The target is an OmpA family protein from Acetobacteraceae.

Target sequence: AVSITVTFPSGSANLTPQAEARLAPLGRALSSADLAPFRFRIEGHTDSVGAASMNMALSERRAAAVRDYLIRQYGVDGARLEAVGLGQTRLLVPTGDGVNEPRNRRVQVINLDG

Starting minibinder sequence: SSEDADKILLDFVLDQLPPSITAVIAKPLEDAVKAGADIDIVFLPNGNGTLTVVVKVRYPDDPDEVRVYEFEFPVDD

The two are predicted to dock like this:
């Protein structure tokens, strides 16, 4: 399946202008008739800095921010979008605990039905 | 079909990339979709007006081998 990943600043669930620009083609695709039958998972992630419980909450907020942006900005039906947070349990770049890694502070948008 | 959705997503994403990059990766990625590969397109802003795009391709019959394409280009976002 094809997936798209954007990143976040440390401690933030706010979409940067750069992340919004990268999500624009995804938003246009998701709002197209061709993709209307398909559902997507939006997975939030953190790096390994901080408490696991705080990182779980942050990752959920990141996933929700991307979901809400796609709904609000592109009119995507929210029933097609499943937002979940995974905290620091699935690092993109394998690091030890307590490592500031921008590539791990991310949201991945995954085609569920693909 | 899932291949149809992946192809559509890929086309929308490739459309935002410079033609010099799409000339290199469009065909390999289209072939990867047909082969049922997992394709992750990772956008990494560099903080200096450039963007790094990392494309990771993993085929179902060789899941431990990840093929990586990496490009950097200026953006005005």
């Amino acid at each position: 399946a094809v997936s798209i990943t954007v990143t976040f600043p440390s401690g933030s669930a706010n979409l940067t202008p750069q992340a919004e620009a990268r999500l624009a083609p995804l938003g246009r695709a998701l709002s197209s008739a061709d993709l209307a039958p398909f559902r997507f998972r939006i997975e939030g992630h953190t790096d390994s800095v901080g408490a696991a419980s705080m990182n779980m909450a942050l990752s959920e907020r990141r996933a929700a921010a991307v979901r809400d942006y796609l709904i609000r900005q592109y009119g995507v039906d929210g029933a097609r979008l499943e937002a979940v947070g995974l905290g620091q349990t699935r690092l993109l770049v394998p690091t030890g605990d307590g490592v500031n890694e921008p590539r791990n502070r991310r949201v991945q948008v995954i085609n569920l039905d693909g | 079909s899932s291949e149809d959705a992946d192809k559509i997503l890929l086309d929308f994403v490739l459309d935002q990339l410079p033609p010099s990059i799409t000339a290199v990766i469009a065909k390999p990625l289209e072939d990867a979709v047909k082969a049922g590969a997992d394709i992750d397109i990772v956008f990494l802003p560099n903080g200096n007006g450039t963007l790094t795009v990392v494309v990771k391709v993993r085929y179902p019959d060789d899941p431990d081998e990840v093929r990586v394409y990496e490009f950097e280009f200026p953006v005005d976002d």

All structures and binding effects here were computed rather than measured, and would need testing in the lab.

The first variant, A37→D/V42→N, was predicted to bind much more weakly than the starting design, which remained the parent sequence. D37 kept the backbone hydrogen bond to target A1. On the binder's first strand, N42 gained a hydrogen bond to target T5, but the binder's D40 lost its own bond to that threonine. The new polar contact seems only to have replaced an existing one.

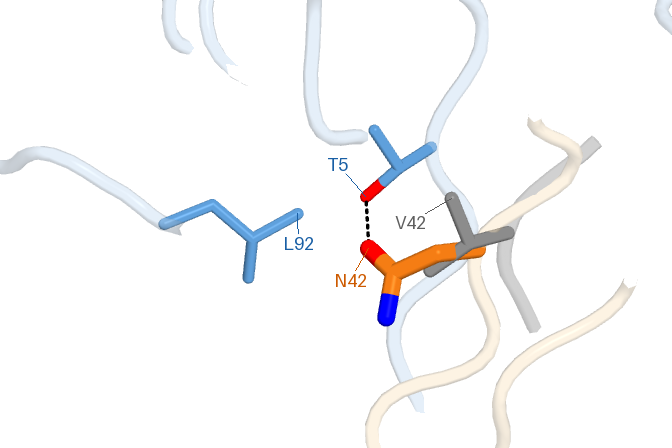
V42→N beside target T5 and L92, with the old side chain in gray, the new one in orange and target residues in blue. These views use one predicted model apiece and draw its polar contacts as dashes; some don't hold up in repeat predictions, and the text doesn't count them.

F12→L/D38→E/F43→R/L51→Q was computed to be strongly unfavorable. F43 and L51, on neighboring binder strands, had both rested against target R22. Glutamine let go of it, and arginine brought a second positive charge close, a likely source of repulsion. In the first helix, L12 gave up target R28 and A29 for L26, while E38 lost a hydrogen bond to target A1.

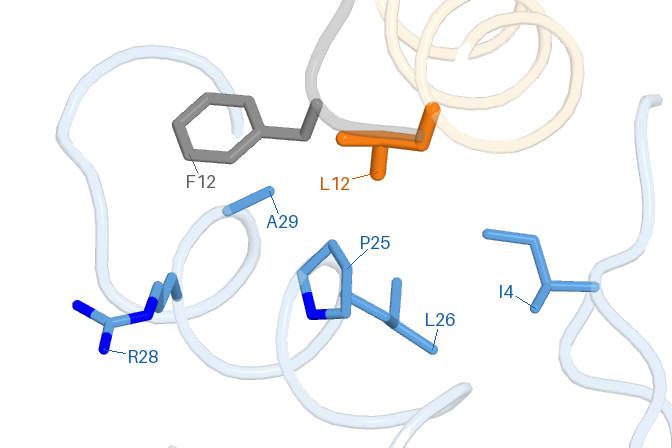
F12→L with target I4, P25, L26, R28 and A29.

For S1→Y/A5→W/I8→L/L51→W, the prediction was much weaker binding. Alanine 5 had touched only target F38, whereas tryptophan also reached A29, L30, L35, F40 and N111. Meanwhile, the binder's L9 changed partners and its D6 lost a hydrogen bond to target N111. The added bulk may have shifted the helix, so more contact need not mean a better fit.

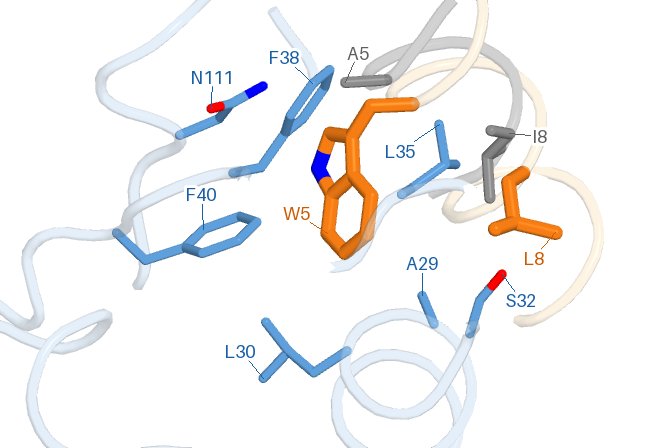
A5→W and I8→L among target A29, L30, L35, F38, F40 and N111.

D6→G/Q16→N/I41→N/F43→M was predicted to bind far more weakly. The complex could not be modelled reliably, leaving the new contacts unknown. In the parent sequence, D6 and Q16 had made hydrogen bonds from the helix, while I41 and F43 paired with the backbone of target S3 and T5. Both parts of the interface may have been disturbed at once.

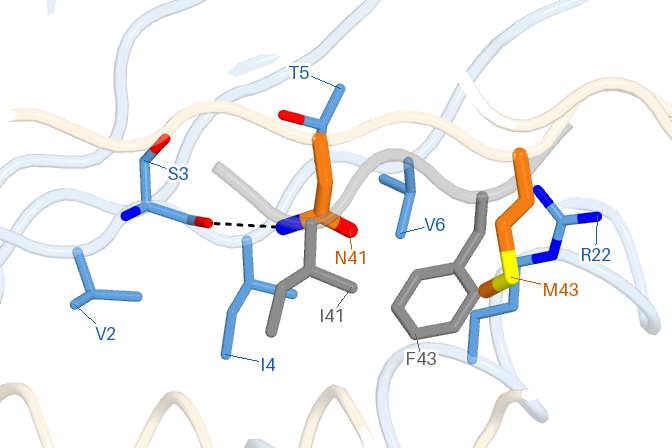
I41→N and F43→M with the target strand from V2 to V6 and target R22.

The pair S2→P/L51→F came out as unfavorable in the calculation. Proline settled against target D113 and G114, and F51 reached target Q18 as well as R22. However, the binder's P45 lost target Q18 and its F12 lost target P25, so the new packing may have come at the expense of the old.

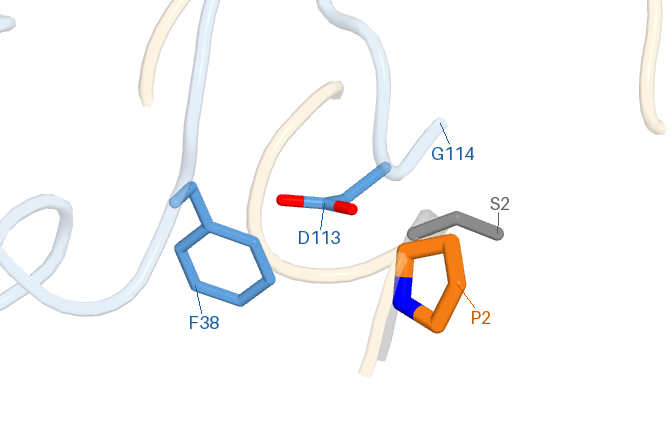
S2→P near target F38, D113 and G114.

D38→Y/D77→Y left predicted binding about unchanged, and the parent sequence was kept. At the binder's C-terminus, Y77 exchanged a salt bridge with target R22 for packing against P17, Q18 and A21. Position 38 lost its hydrogen bond to target A1, while binder D6 gained one. These changes may have offset each other, or each may have mattered little.

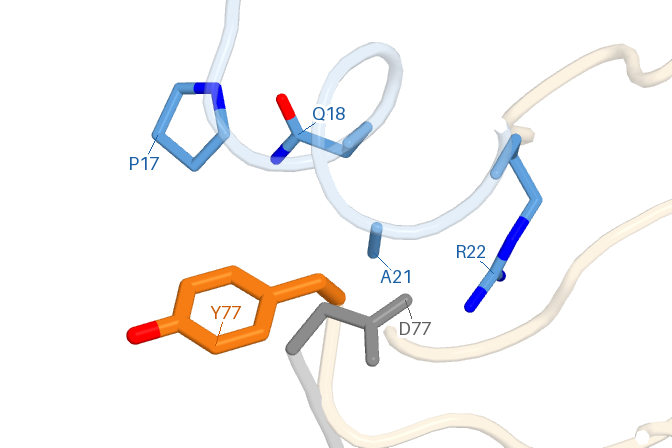
D77→Y with target P17, Q18, A21 and R22.

The variant D6→G/F12→G/D40→F/L51→Y was predicted to bind more weakly. The glycines removed D6's hydrogen bonds to target V2 and N111 and most of F12's packing against the target helix. F40 could not replace the aspartate's hydrogen bonds to target S3 and T5. Y51 added contact with target Q18, apparently too little to compensate.

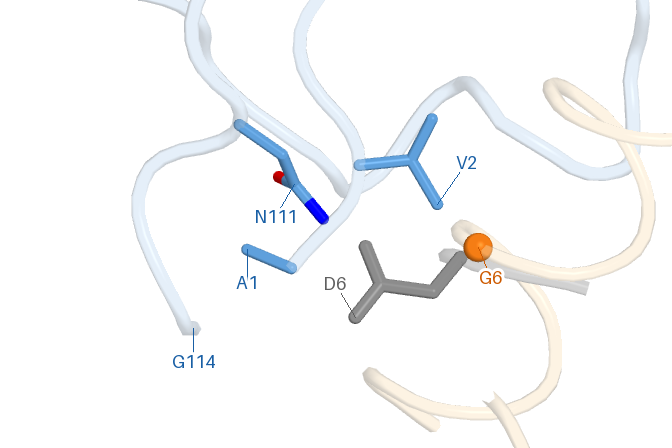
D6→G with target A1, V2, N111 and G114.

A large drop in binding was predicted for V13→A/V33→Y/D38→H/L51→S. The shorter A13 and S51 hardly reached target I4 and R22, respectively. H38 lost the hydrogen bond to target A1, and Y33 found no lasting partner. The binder's F12 turned from target R28 and A29 toward I4 and L26, perhaps into space the valine had vacated.

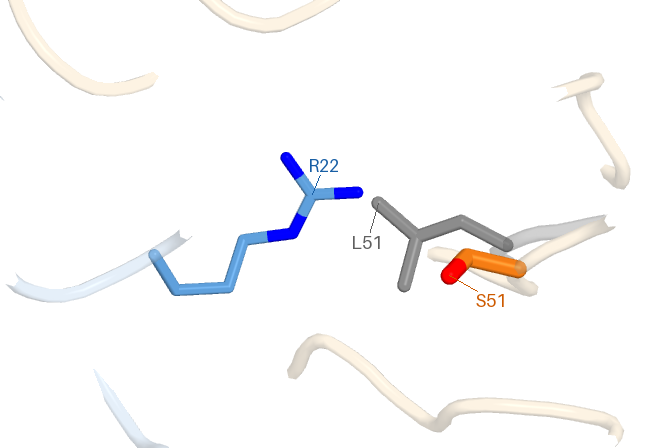
L51→S beside target R22.

I8→L/D38→G was computed to be highly unfavorable. Leucine kept contact with target L35 but lost D34, and glycine dropped the hydrogen bond to target A1. Binder D40 also lost its bond to target T5. Glycine is flexible and a poor strand former, so it may have loosened the strand that pairs with the target.

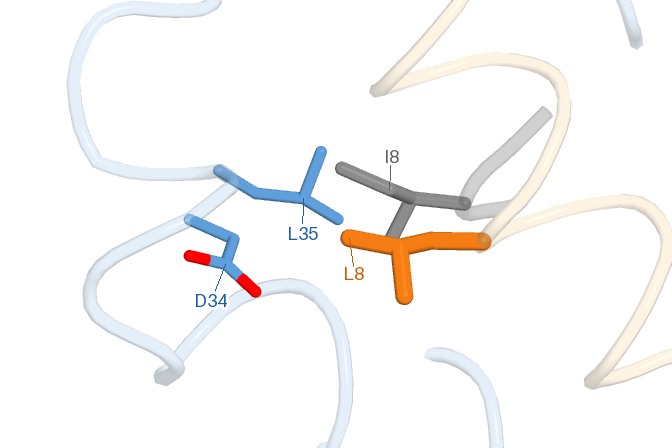
I8→L with target D34 and L35.

The variant D4→R/Q16→A/F43→Y/N48→D was predicted to bind more tightly and became the parent sequence. D4 had made no stable contact, but R4 formed a salt bridge with target D34, a plausible benefit of reversing the charge. A16 still touched target P25, though it lost the hydrogen bond to R22. Y43 preserved phenylalanine's contacts with target I4, T5 and R22, and D48 stayed off the interface. Binder L9 also moved from target L35 and F40 to L26. With four simultaneous edits, none can take sole credit.

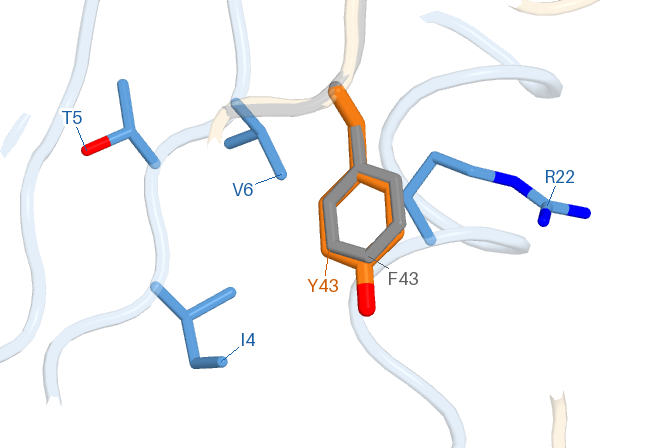
F43→Y with target I4, T5, V6 and R22.

Against this new parent sequence, S1→E/D6→F/F12→V/D40→R was computed to be strongly unfavorable. No dependable binding arrangement emerged. The edits removed the aspartates that had hydrogen bonded to target V2, S3 and T5, along with the ring lying against target R28, A29 and S32, which could explain the decline.

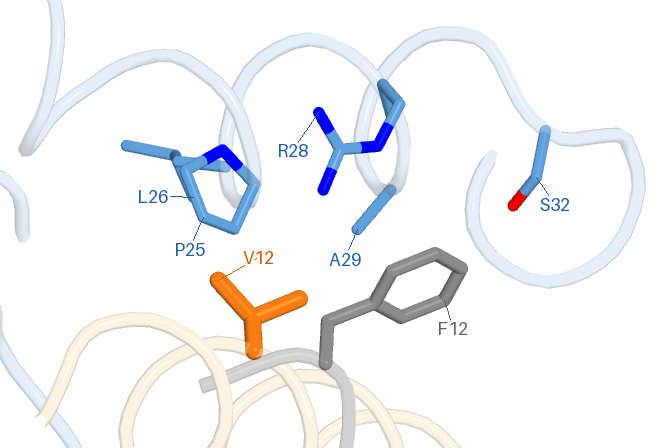
F12→V with target P25, L26, R28, A29 and S32.

V42→I/Y43→F was predicted to be roughly neutral and was not carried forward. Isoleucine, β-branched like valine, covered the same target residues, T5 and L92. Phenylalanine matched tyrosine's contacts, suggesting that the ring at position 43 mattered more than its hydroxyl.

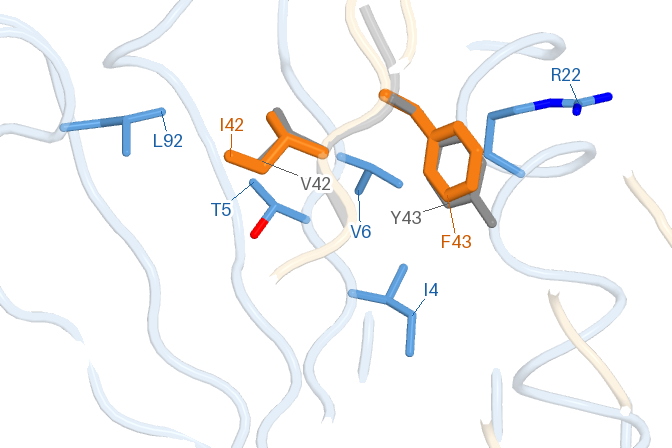
Y43→F and V42→I with target I4, T5, V6, R22 and L92.

With D6→Y/F12→Y, the binder was predicted to bind much more weakly. Y12 retained contact with target R28, A29 and S32. Y6 packed against target A1, V2 and N111 but lost the hydrogen bond to V2's backbone, and binder A37 and I39 each lost a bond to the same target strand. A bulky ring at position 6 may have disrupted the strand pairing.

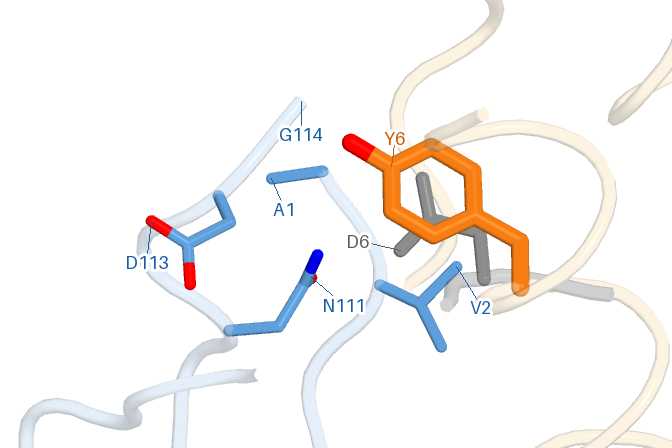
D6→Y among target A1, V2, N111, D113 and G114.

S2→A/D6→G/D40→N/Y43→F was computed to be unfavorable. A2 remained at the margin of the interface, N40 preserved the hydrogen bonds to target S3 and T5, and F43 kept tyrosine's partners. The clearest loss was at G6, which no longer bonded to target V2 and scarcely touched it, making that edit the likeliest cause.

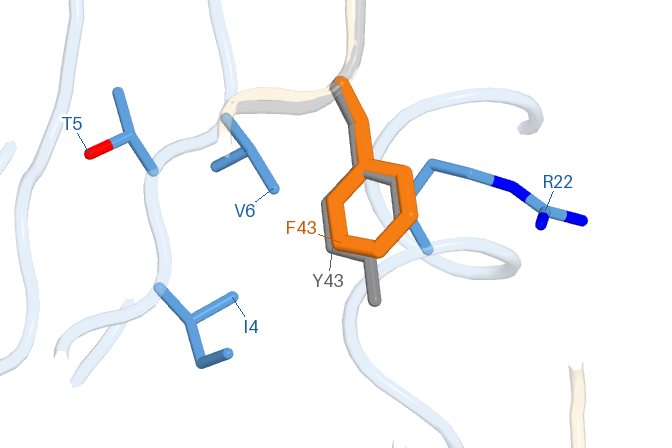
Y43→F beside target I4, T5, V6 and R22.

Far weaker binding was predicted for I8→G/D40→E/V42→R/Y43→T. Its placement on the target was too uncertain to assign contacts. Judging from the parent sequence, glycine would remove packing against target D34 and L35, and threonine would struggle to span target I4 and R22 as the ring had. Arginine would also put a charge where valine had met target L92.

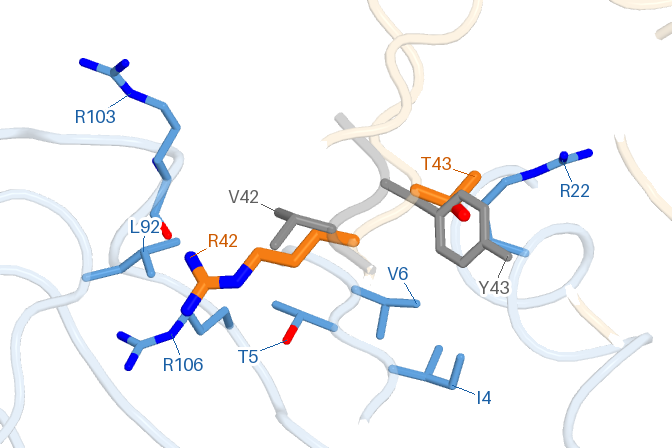
Y43→T and V42→R, with the variant laid onto the parent sequence's pose, near target I4, T5, R22, L92, R103 and R106.

S2→T/L9→F/F12→M/K56→A was predicted to bind much more weakly. F9 added contacts with target L35 and F40, and T2 met target G114. But M12 touched only target P25 in place of R28, A29 and S32, and A56 lost lysine's contact with target L92. Binder A16 and I41 lost packing too, suggesting a poorer fit beyond the edited sites.

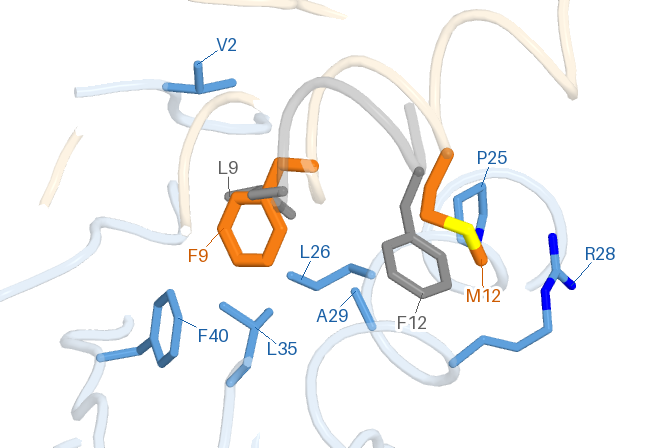
L9→F and F12→M with target V2, P25, L26, R28, A29, L35 and F40.

The calculation found A5→Y/I41→F unfavorable. Y5 gained a hydrogen bond to target V2 and spread across L35, F40 and N111 as well as F38. F41 kept its backbone pairing, but its side chain moved from target I4 to V2, and binder I39 lost a hydrogen bond to target S3. The two larger side chains may have crowded the target strand.

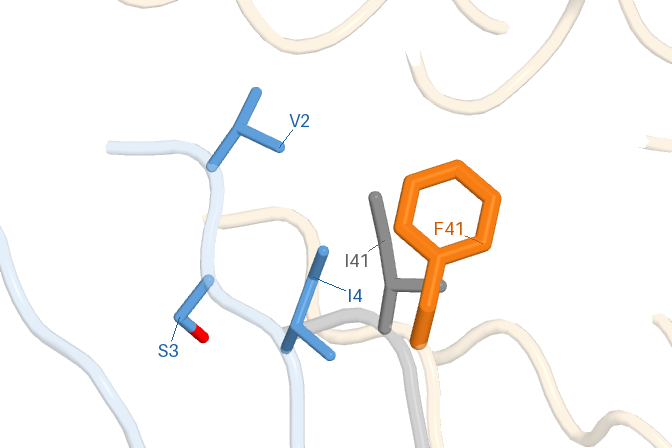
I41→F against target V2, S3 and I4.

With F12→Y/I39→V, the binder was predicted to bind more tightly, and both edits joined the parent sequence. Y12 kept target R28, A29 and S32, while the smaller V39 still touched target V2 and paired with A1 and S3, though an additional bond to S3 disappeared. Elsewhere, binder S1 and S2 gained hydrogen bonds to target A1 and N111, and R4 lost its salt bridge to target D34. Contacts at the edited positions do not explain the gain. Still, the result suggests that D6→Y was the main problem in the earlier D6→Y/F12→Y variant.

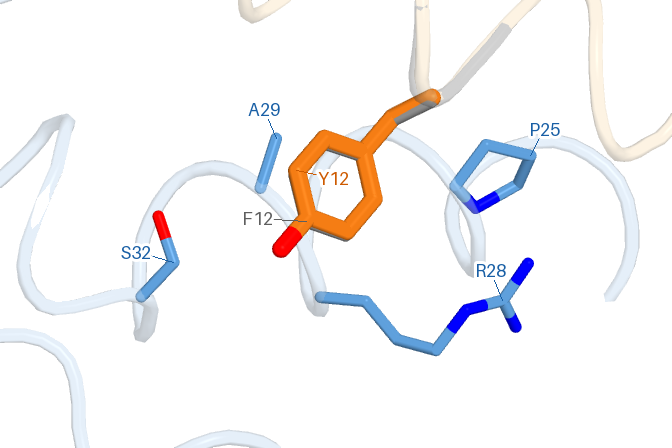
F12→Y with target P25, R28, A29 and S32.

S2→A/Y12→R/D15→N/K34→R was computed to be strongly unfavorable. R12 held only target A29, perhaps because its positive charge suited the neighboring target R28 poorly. A2 lost serine's hydrogen bonds to target N111 and D113, and binder S1 came away from target A1 and N111. Positions 15 and 34 of the binder made no lasting target contact before or after.

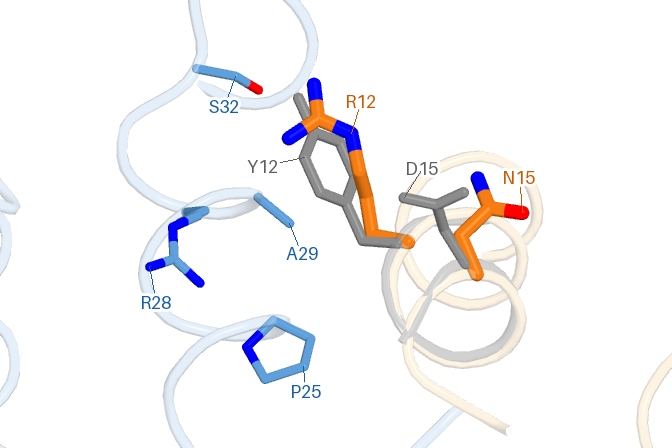
Y12→R and D15→N with target P25, R28, A29 and S32.

The best design overall carried D4→R/F12→Y/Q16→A/I39→V/F43→Y/N48→D. It was predicted to bind more tightly than the starting design, with a confidently modelled interface.

Final sequence: SSERADKILLDYVLDALPPSITAVIAKPLEDAVKAGADVDIVYLPNGDGTLTVVVKVRYPDDPDEVRVYEFEFPVDD

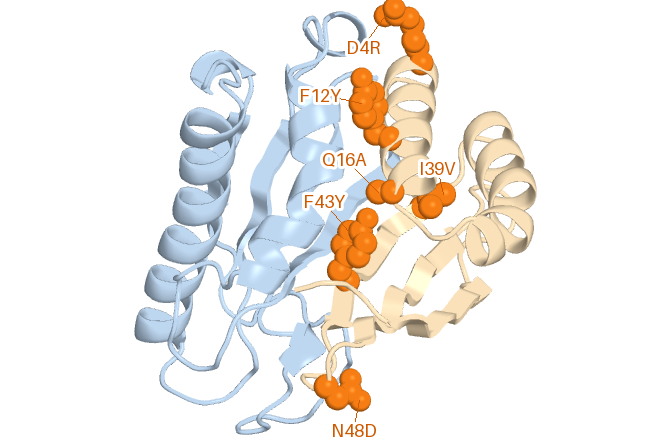
The final complex, with the target in pale blue, the binder in pale orange and side chains that differ from the start as orange spheres.

The predictions favor a binder that pairs residues 37 to 43 with the backbone of the target's N-terminal strand and lays a helix alongside. On the binder strand, they favor compact, β-branched hydrophobic residues at 39, 41 and 42, a short hydrogen-bonding residue such as aspartate at 40, and phenylalanine or tyrosine at 43. That ring and the binder's L51 share target R22. On the binder helix, they favor a small residue at 5, aspartate at 6 to bond with the backbone of target V2, isoleucine and leucine at 8 and 9, and an aromatic ring at 12 against target R28, A29 and S32. Arginine at 4 is compatible, although its salt bridge did not persist.

Because every variant combined edits, these preferences are inferences. The predictions argue against replacing binder D6, removing the rings at 12 or 43, placing positive charges against target R22 or R28, putting glycine at contact positions, and adding bulky rings at 5, 9, 41 or 51 simply to touch more of the target.